# Design review: a minibinder against a DUF302 domain-containing protein

The starting design was a helical minibinder of 75 residues, and modelling could not place it reliably anywhere on its target, a DUF302 domain-containing protein from Desulfovibrionaceae. Nothing here rests on a binding experiment: every structure and outcome was computed.

Target sequence, possibly a single domain of the protein: MSGNMFIHAECRCSVDEAVRVLKARLSGKNIPLFAEFDHKLNAESVGMDMPGATVLVFGNPALGTGLMLKAPSLALDLPLRILVREEGGGCRLSCRDACALAREHGLDEHDETVGRLNALLRELLQGIQ

Starting binder sequence: SEEAVRARMEELISDMEAQLKEGVNPKYARIFYEFVEDELAKLEKEVEGYPELEELLERLRSDFEAFKKEVEALQ

The two are predicted to dock like this:
């Protein structure tokens, strides 16, 4: 349990398709998308190349503020992020395990909000083809 | 796979029905609307020959028409 820093999922689709699905999931659940960082595109802008890697930054400010009031150091690690990167013929999705993150910042890992965030993260990452 | 197609439709139905019940959020509605529109076009072929999935698609279409009206009312 304590060794699980991340939640991972794999999919057979491209990075772009996985990102499209994730954006639609966030939108369908009324979850703000704050930023998107396309590392491959950024690398190309300086004449370099890398496998696809896109980060989506998202969250609910009301929930985030509540957690940061309990554990101010969480401001370093919020809002939440999902990484979608090329792996083999498809992609791999990754995010921080919210319970592990909470423990690192001295917050009760059994906090009800932390548990709901972790369940949401698993729901967002699952079942992308 | 049939399971994947069913799960995808059930997720879209669940999200749309929640928004129809609680109120469509104008900030995100356009993105979700466009995604569902594209998915419906793909799903028509994926459900062919599977009556249970075809019925689920009809429910998704019905929900989408209601959702579409709510999104258009926000324009």
């Amino acid at each position: 349990m304590s060794g699980n820093m991340f939640i991972h999922a794999e999919c057979r689709c491209s990075v772009d398709e996985a990102v499209r699905v994730l954006k639609a999931r966030l939108s369908g659940k009324n979850i703000p998308l704050f930023a998107e960082f396309d590392h491959k595109l950024n690398a190309e802008s300086v004449g370099m190349d890398m496998p696809g890697a896109t980060v989506l930054v998202f969250g609910n400010p009301a929930l985030g503020t509540g957690l940061m009031l309990k554990a101010p150091s969480l401001a370093l690690d919020l809002p939440l992020r999902i990484l979608v990167r090329e792996e083999g013929g498809g992609c791999r999705l990754s995010c921080r395990d919210a319970c592990a993150l909470a423990r690192e910042h001295g917050l009760d890992e059994h906090d009800e909000t932390v548990g709901r965030l972790n369940a949401l993260l698993r729901e967002l990452l699952q079942g992308i083809q | 796979s049939e399971e994947a197609v069913r799960a995808r439709m059930e997720e879209l139905i669940s999200d749309m029905e929640a928004q129809l019940k609680e109120g469509v959020n104008p900030k995100y509605a356009r993105i979700f609307y466009e995604f569902v529109e594209d998915e419906l076009a793909k799903l028509e072929k994926e459900v062919e020959g599977y009556p249970e999935l075809e019925e689920l698609l009809e429910r998704l279409r019905s929900d989408f028409e209601a959702f579409k009206k709510e999104v258009e009312a926000l324009q």

Each trial made one replacement in the binder and was compared with the baseline, meaning the best design up to that point.

## The binder's first two helices

Trial 1, E46Q, was predicted to be neutral. The replacement removed a negative charge from helix 2 while keeping the length of the side chain. The binder had no dependable placement with either Glu46 or Gln46, so there were no contacts to compare, and the starting design remained the baseline.

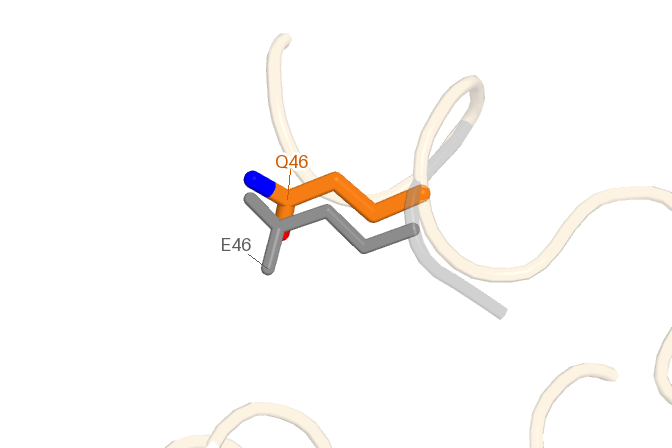
E46Q is shown with the old side chain in gray and the new one in orange; target residues, blue in close-ups, are too distant to appear here. These views use one predicted model apiece and draw its polar contacts as dashes; the discussion ignores those that don't recur across predictions.

In trial 2, I31Q was predicted to weaken binding. A branched hydrophobic side chain on helix 2 gave way to a longer, polar amide. The binder's position was uncertain before and after, which left the loss unexplained.

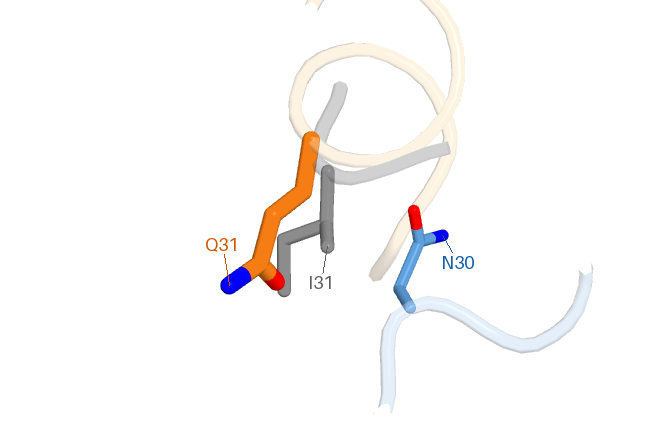
I31Q is shown near target Asn30, with the old binder laid onto the new pose.

Predicted binding was also reduced by Q19H in trial 3. This put a stiffer imidazole ring in place of a flexible amide on helix 1. Both can form hydrogen bonds, but neither version docked clearly enough to identify a partner.

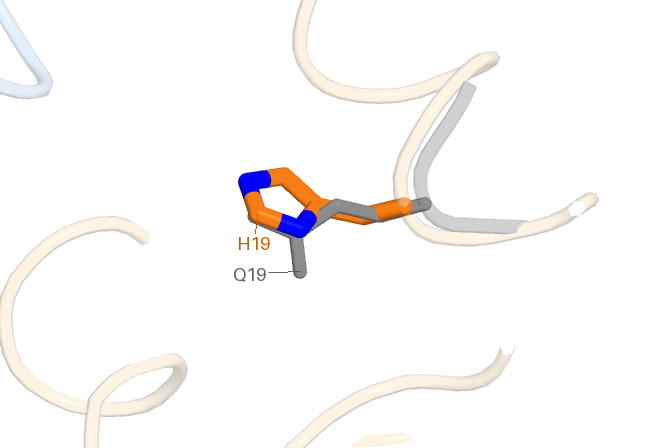
Q19H is shown with the old binder superimposed on the new pose and no target residue within range.

Trial 4, F35W, was predicted to be deleterious. Tryptophan enlarged the aromatic side chain at this helix 2 position, but the added surface did not settle the binder on the target.

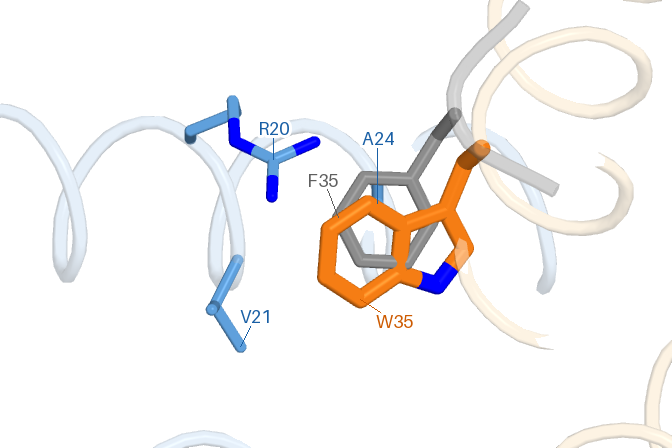
F35W is shown with target Arg20, Val21 and Ala24.

At the same position, F35M in trial 5 was predicted to diminish binding, and the placement stayed unresolved. Since a larger ring and a flexible, nonaromatic chain both fell short, the size and shape of Phe35 may have suited this spot. Phenylalanine was kept.

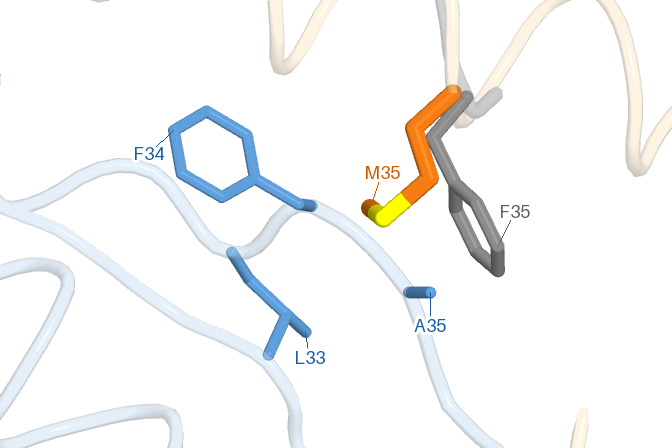
F35M is shown with target Leu33, Phe34 and Ala35, the old binder having been laid onto the new pose.

Trial 6 introduced D38P, which was predicted to weaken binding. No trustworthy contacts were available for either residue. Proline lacks the backbone NH needed for helical hydrogen bonding, so a disturbance of helix 2 was a plausible cause.

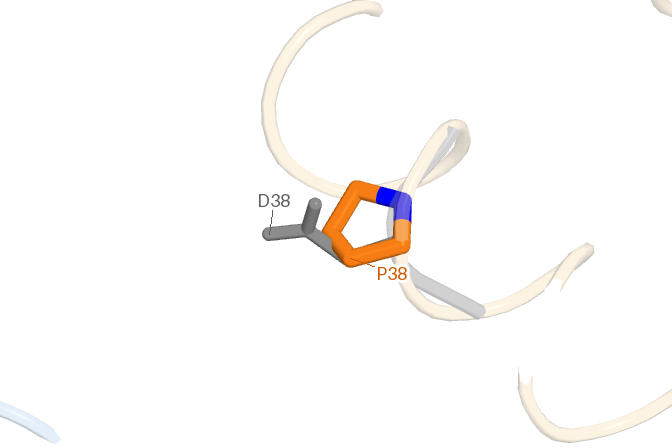
D38P is shown with the old binder overlaid on the new pose and no target residue near enough to draw.

In trial 7, R8L was predicted to boost binding. With Arg8 on helix 1 the binder had lacked a defined position; with Leu8 it acquired one, and the leucine rested against target Arg20 and Val21. Leucine probably suited the nonpolar surface formed by the valine and the hydrocarbon stem of the arginine. Removing a positive charge so close to target Arg20 may also have relieved repulsion. R8L entered the baseline.

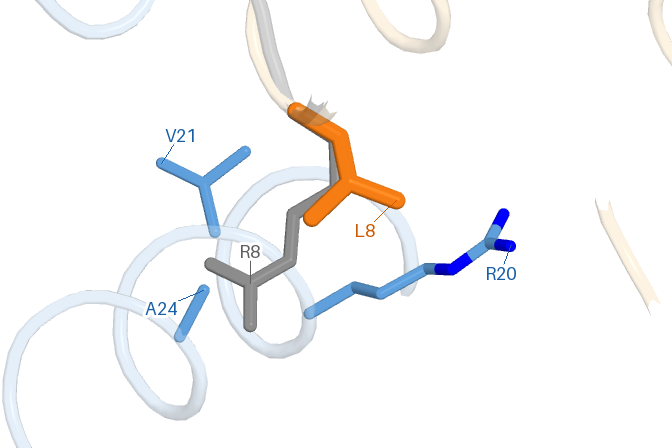
R8L is shown with target Arg20, Val21 and Ala24, with the old binder laid onto the new pose.

## Helix 2 opposite target Arg20

Trial 8, E39L, was predicted to weaken binding sharply. In the baseline, binder Glu39 lay along target Arg20 and formed a salt bridge with it. Leucine offered nonpolar surface but no charge to pair with the arginine, and the variant could no longer be placed with confidence.

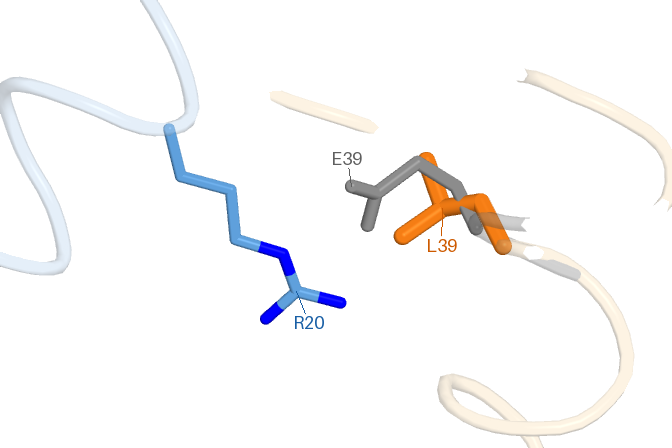
E39L is shown beside target Arg20, with the variant laid onto the baseline's pose.

Predicted binding was likewise greatly reduced by E39A in trial 9. Alanine removed both the charge and most of the side chain that had met target Arg20, and the docking again became uncertain. The similar results for a large and a small nonpolar residue suggested that the carboxylate was what mattered. Binder Glu39 stayed.

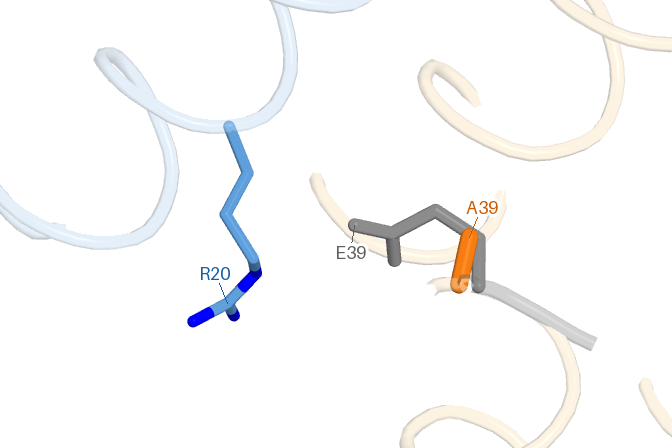
E39A is shown with target Arg20.

## Around target Ser27, Gly28 and Asn30

Trial 10, I31T, was predicted to strengthen binding by a large margin. Binder Ile31, on helix 2, had only grazed target Ser27, and Thr31 did the same. The gains appeared elsewhere: binder Gln19 formed a hydrogen bond to target Asn30, and binder Tyr28 came to rest on target Pro32.

The smaller side chain may have let this end of the binder sit more closely against the target loop. Polarity alone seemed a poor explanation, because the longer glutamine had been unfavorable here, although that trial preceded R8L. The baseline became R8L+I31T.

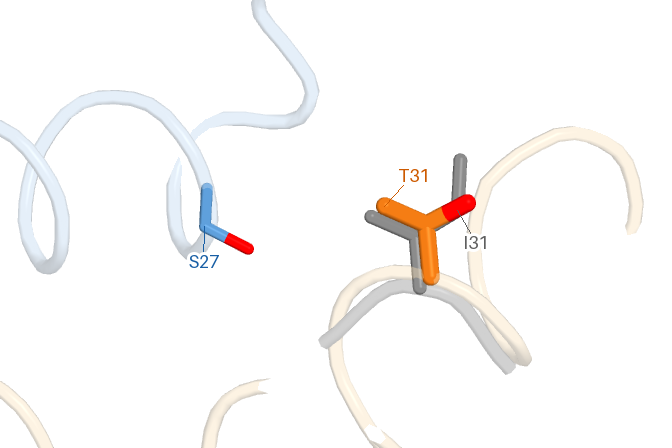
I31T is shown with target Ser27.

In trial 11, Q19R was predicted to be strongly deleterious. Binder Gln19 had hydrogen-bonded to the backbone of target Gly28 and to Asn30. Arg19 kept those partners and also reached the backbone of target Ser27. However, binder Glu11 and Leu12 lost their packing against target Ala24, as did binder Tyr28 against target Pro32. Accommodating the longer, charged side chain apparently shifted the binder, trading packing across the interface for a local hydrogen bond.

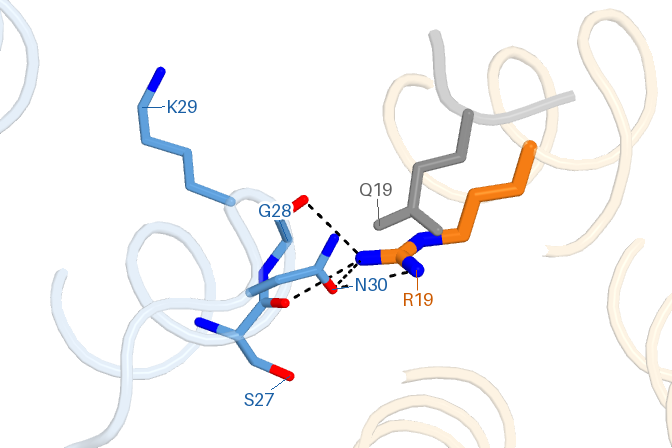
Q19R is shown with target Ser27, Gly28, Lys29 and Asn30.

## The charged patch at target Arg20 and Glu17

Trial 12 made the replacement E46Y, and predicted binding was greatly reduced. In the docked baseline, binder Glu46 formed a salt bridge with target Arg20, alongside binder Glu39. A bulky, uncharged tyrosine could not reproduce that pairing, and the variant had no reliable binding position.

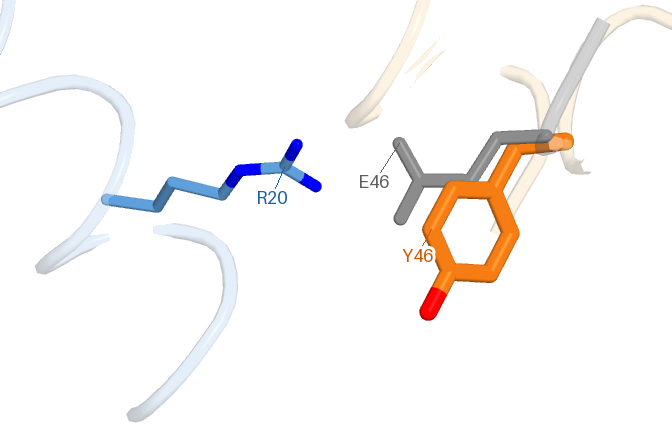
E46Y is shown near target Arg20, with the variant superimposed on the baseline's pose.

E46D, in trial 13, was also predicted to diminish binding severely. Asp46 retained the salt bridge with target Arg20, but at the far end of the interface binder Gln19 lost its hydrogen bonds to the target's Gly28 backbone and Asn30. Aspartate is one methylene shorter, so holding the bridge may have pulled the binder out of position. Both charge and reach seemed to count here; the earlier neutral result for E46Q came from a design with no established pose to lose.

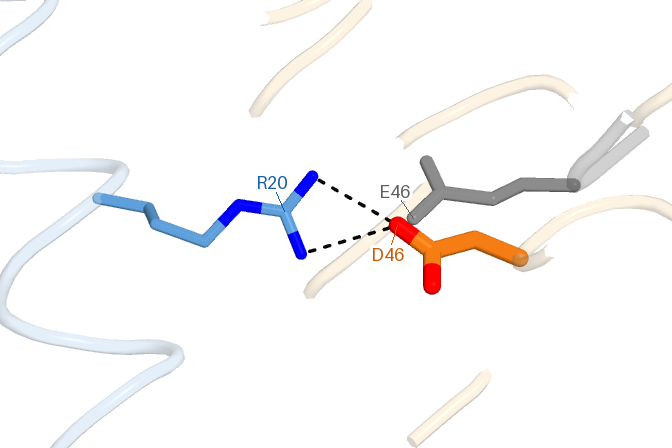
E46D is shown with target Arg20.

Trial 14, S1Q, was predicted to weaken binding substantially. At the binder's N-terminus, Ser1 had hydrogen-bonded to target Glu17 through both its backbone and its side chain. Gln1 kept only the backbone interaction. The short hydroxyl was probably better placed than a long, mobile amide to meet the same carboxylate, and serine was retained.

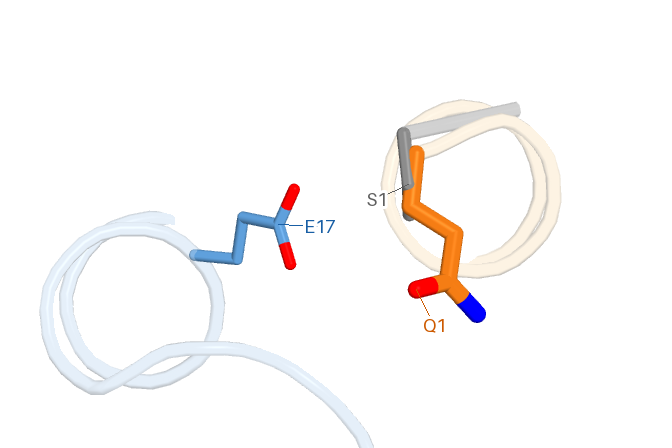
S1Q is shown with target Glu17.

## The rim of the interface

In trial 15, Y28H was predicted to be highly deleterious. Binder Tyr28, early in helix 2, had lain against target Asn30 and Pro32. His28 reached only Asn30, and binder Gln19 lost its hydrogen bond to that residue. Aromatic rings often stack well against proline, and the smaller, more polar imidazole appeared unable to cover this loop as tyrosine had.

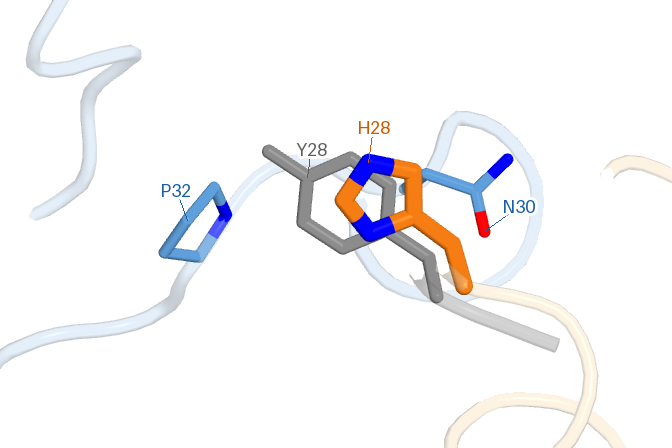
Y28H is shown with target Asn30 and Pro32.

Predicted binding was essentially unchanged by K42T in trial 16. Binder Lys42, on helix 2, made only marginal contact with target Arg20, as did Thr42. Shortening the side chain and removing its positive charge brought no clear benefit, perhaps because the position was too peripheral. The baseline kept lysine.

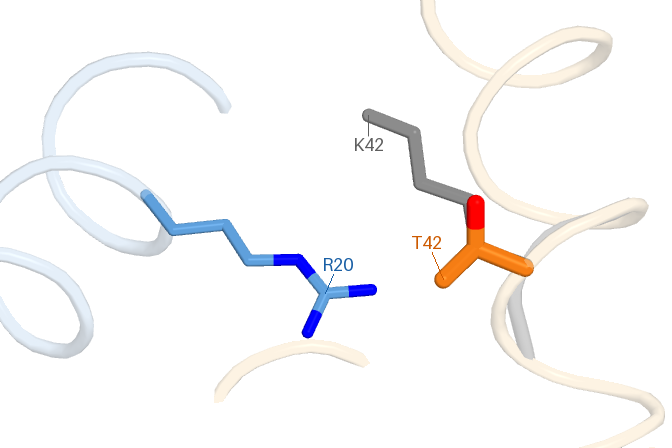
K42T is shown with target Arg20.

Trial 17, N25L, was predicted to diminish binding markedly. Binder Asn25, in the loop between helices 1 and 2, had just brushed target Asn30, whereas Leu25 made no consistent contact. The packing of binder Glu11 against target Ala24 disappeared, along with the hydrogen bond from binder Gln19 to target Asn30. Asparagine often stabilizes turns and caps the start of helices, so it may have helped by holding its neighbors in position.

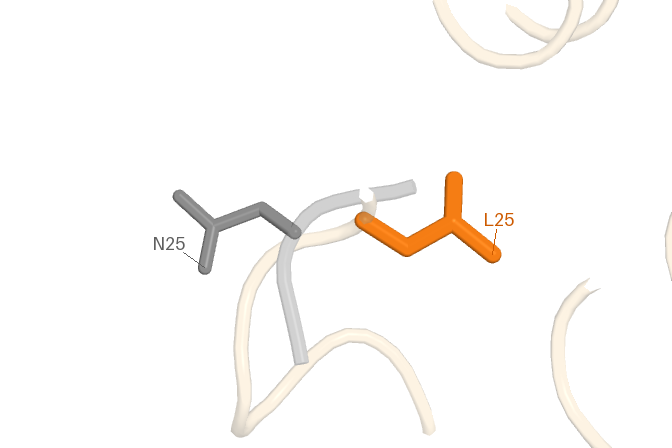
N25L is shown with the old binder laid onto the new pose and no target residue close enough to include.

## The middle of helix 1

In trial 18, M16L was predicted to be beneficial. Neither Met16 nor Leu16 of the binder touched the target persistently, but binder Glu11 gained packing against target Val21. The effect was presumably indirect: the branched, less flexible leucine may have adjusted how helix 1 sat against the rest of the binder. The baseline became R8L+M16L+I31T.

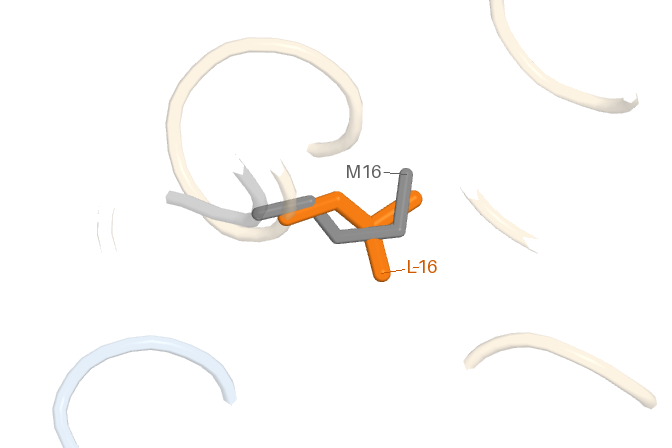
M16L is shown with no target residue near enough to be drawn.

Trial 19, L12N, was predicted to weaken binding greatly. Binder Leu12 had covered target Ala24, and with Asn12 the binder lost its well-defined placement. An alanine methyl group offers no hydrogen bond to an amide, so the replacement probably gave up hydrophobic contact while leaving a polar group unsatisfied. Leucine was kept.

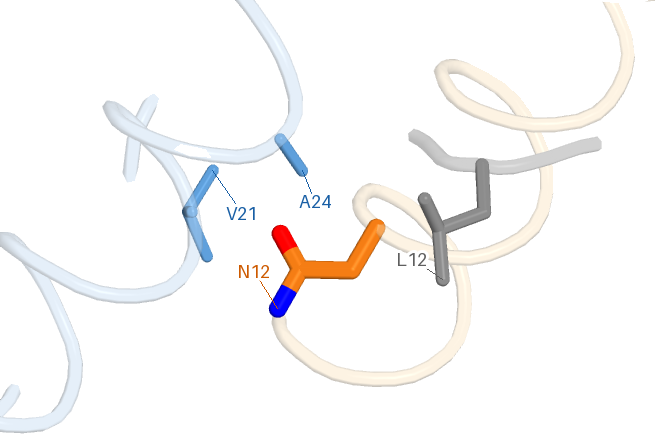
L12N is shown with target Val21 and Ala24, with the variant laid onto the baseline's pose.

## The interface as a whole

The best design was R8L+M16L+I31T. Its predicted binding was greatly improved over the starting design, and its interface was modelled with confidence.

Final binder sequence: SEEAVRALMEELISDLEAQLKEGVNPKYARTFYEFVEDELAKLEKEVEGYPELEELLERLRSDFEAFKKEVEALQ

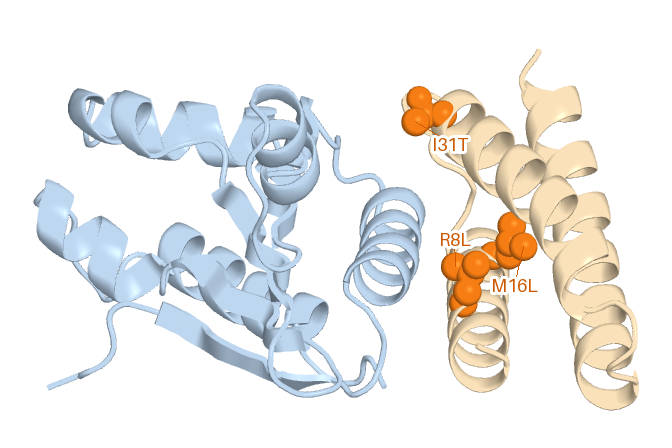
The final complex is shown with the target in pale blue, the binder in pale orange and the side chains from R8L+M16L+I31T as orange spheres.

The predictions favored a binder that laid two helices along the target's helical stretch from Glu17 to Gly28 and reached the following loop at Asn30 and Pro32. At the center they favored hydrophobic side chains: binder Leu8 against target Arg20 and Val21, binder Leu12 over target Ala24, and binder Phe35 against target Lys23, Ala24 and Ser27. Arginine at binder position 8 and asparagine at 12 were disfavored, as were tryptophan and methionine at 35, though those two were tried before a pose had emerged.

Several contacts came from positions that were never varied, so their preferences remained open. Binder Ala4 met target Glu17, binder Asp15 met target Gly28, and binder Phe32 covered target Ser27 and Gly28. Binder Glu11 lay across target Val21, Ala24 and Arg25, forming a salt bridge with the last.

Around that center, the models preferred polar groups with a particular reach. These were glutamates at binder positions 39 and 46 for target Arg20, serine at 1 for target Glu17, and glutamine at 19 for the target's Gly28 backbone and Asn30. Tyrosine at binder position 28 was preferred for spanning target Asn30 and Pro32. Binder Leu16, Asn25 and Thr31 were favored despite little or no direct contact, while position 42 tolerated either lysine or threonine.

The predictions argued against removing the acids facing target Arg20, shortening binder Glu46, enlarging binder Ser1 or Gln19, shrinking binder Tyr28, or placing proline within helix 2. They favored side chains that kept both ends of the interface seated together, since a replacement could keep or even add a local bond and still be predicted to weaken binding.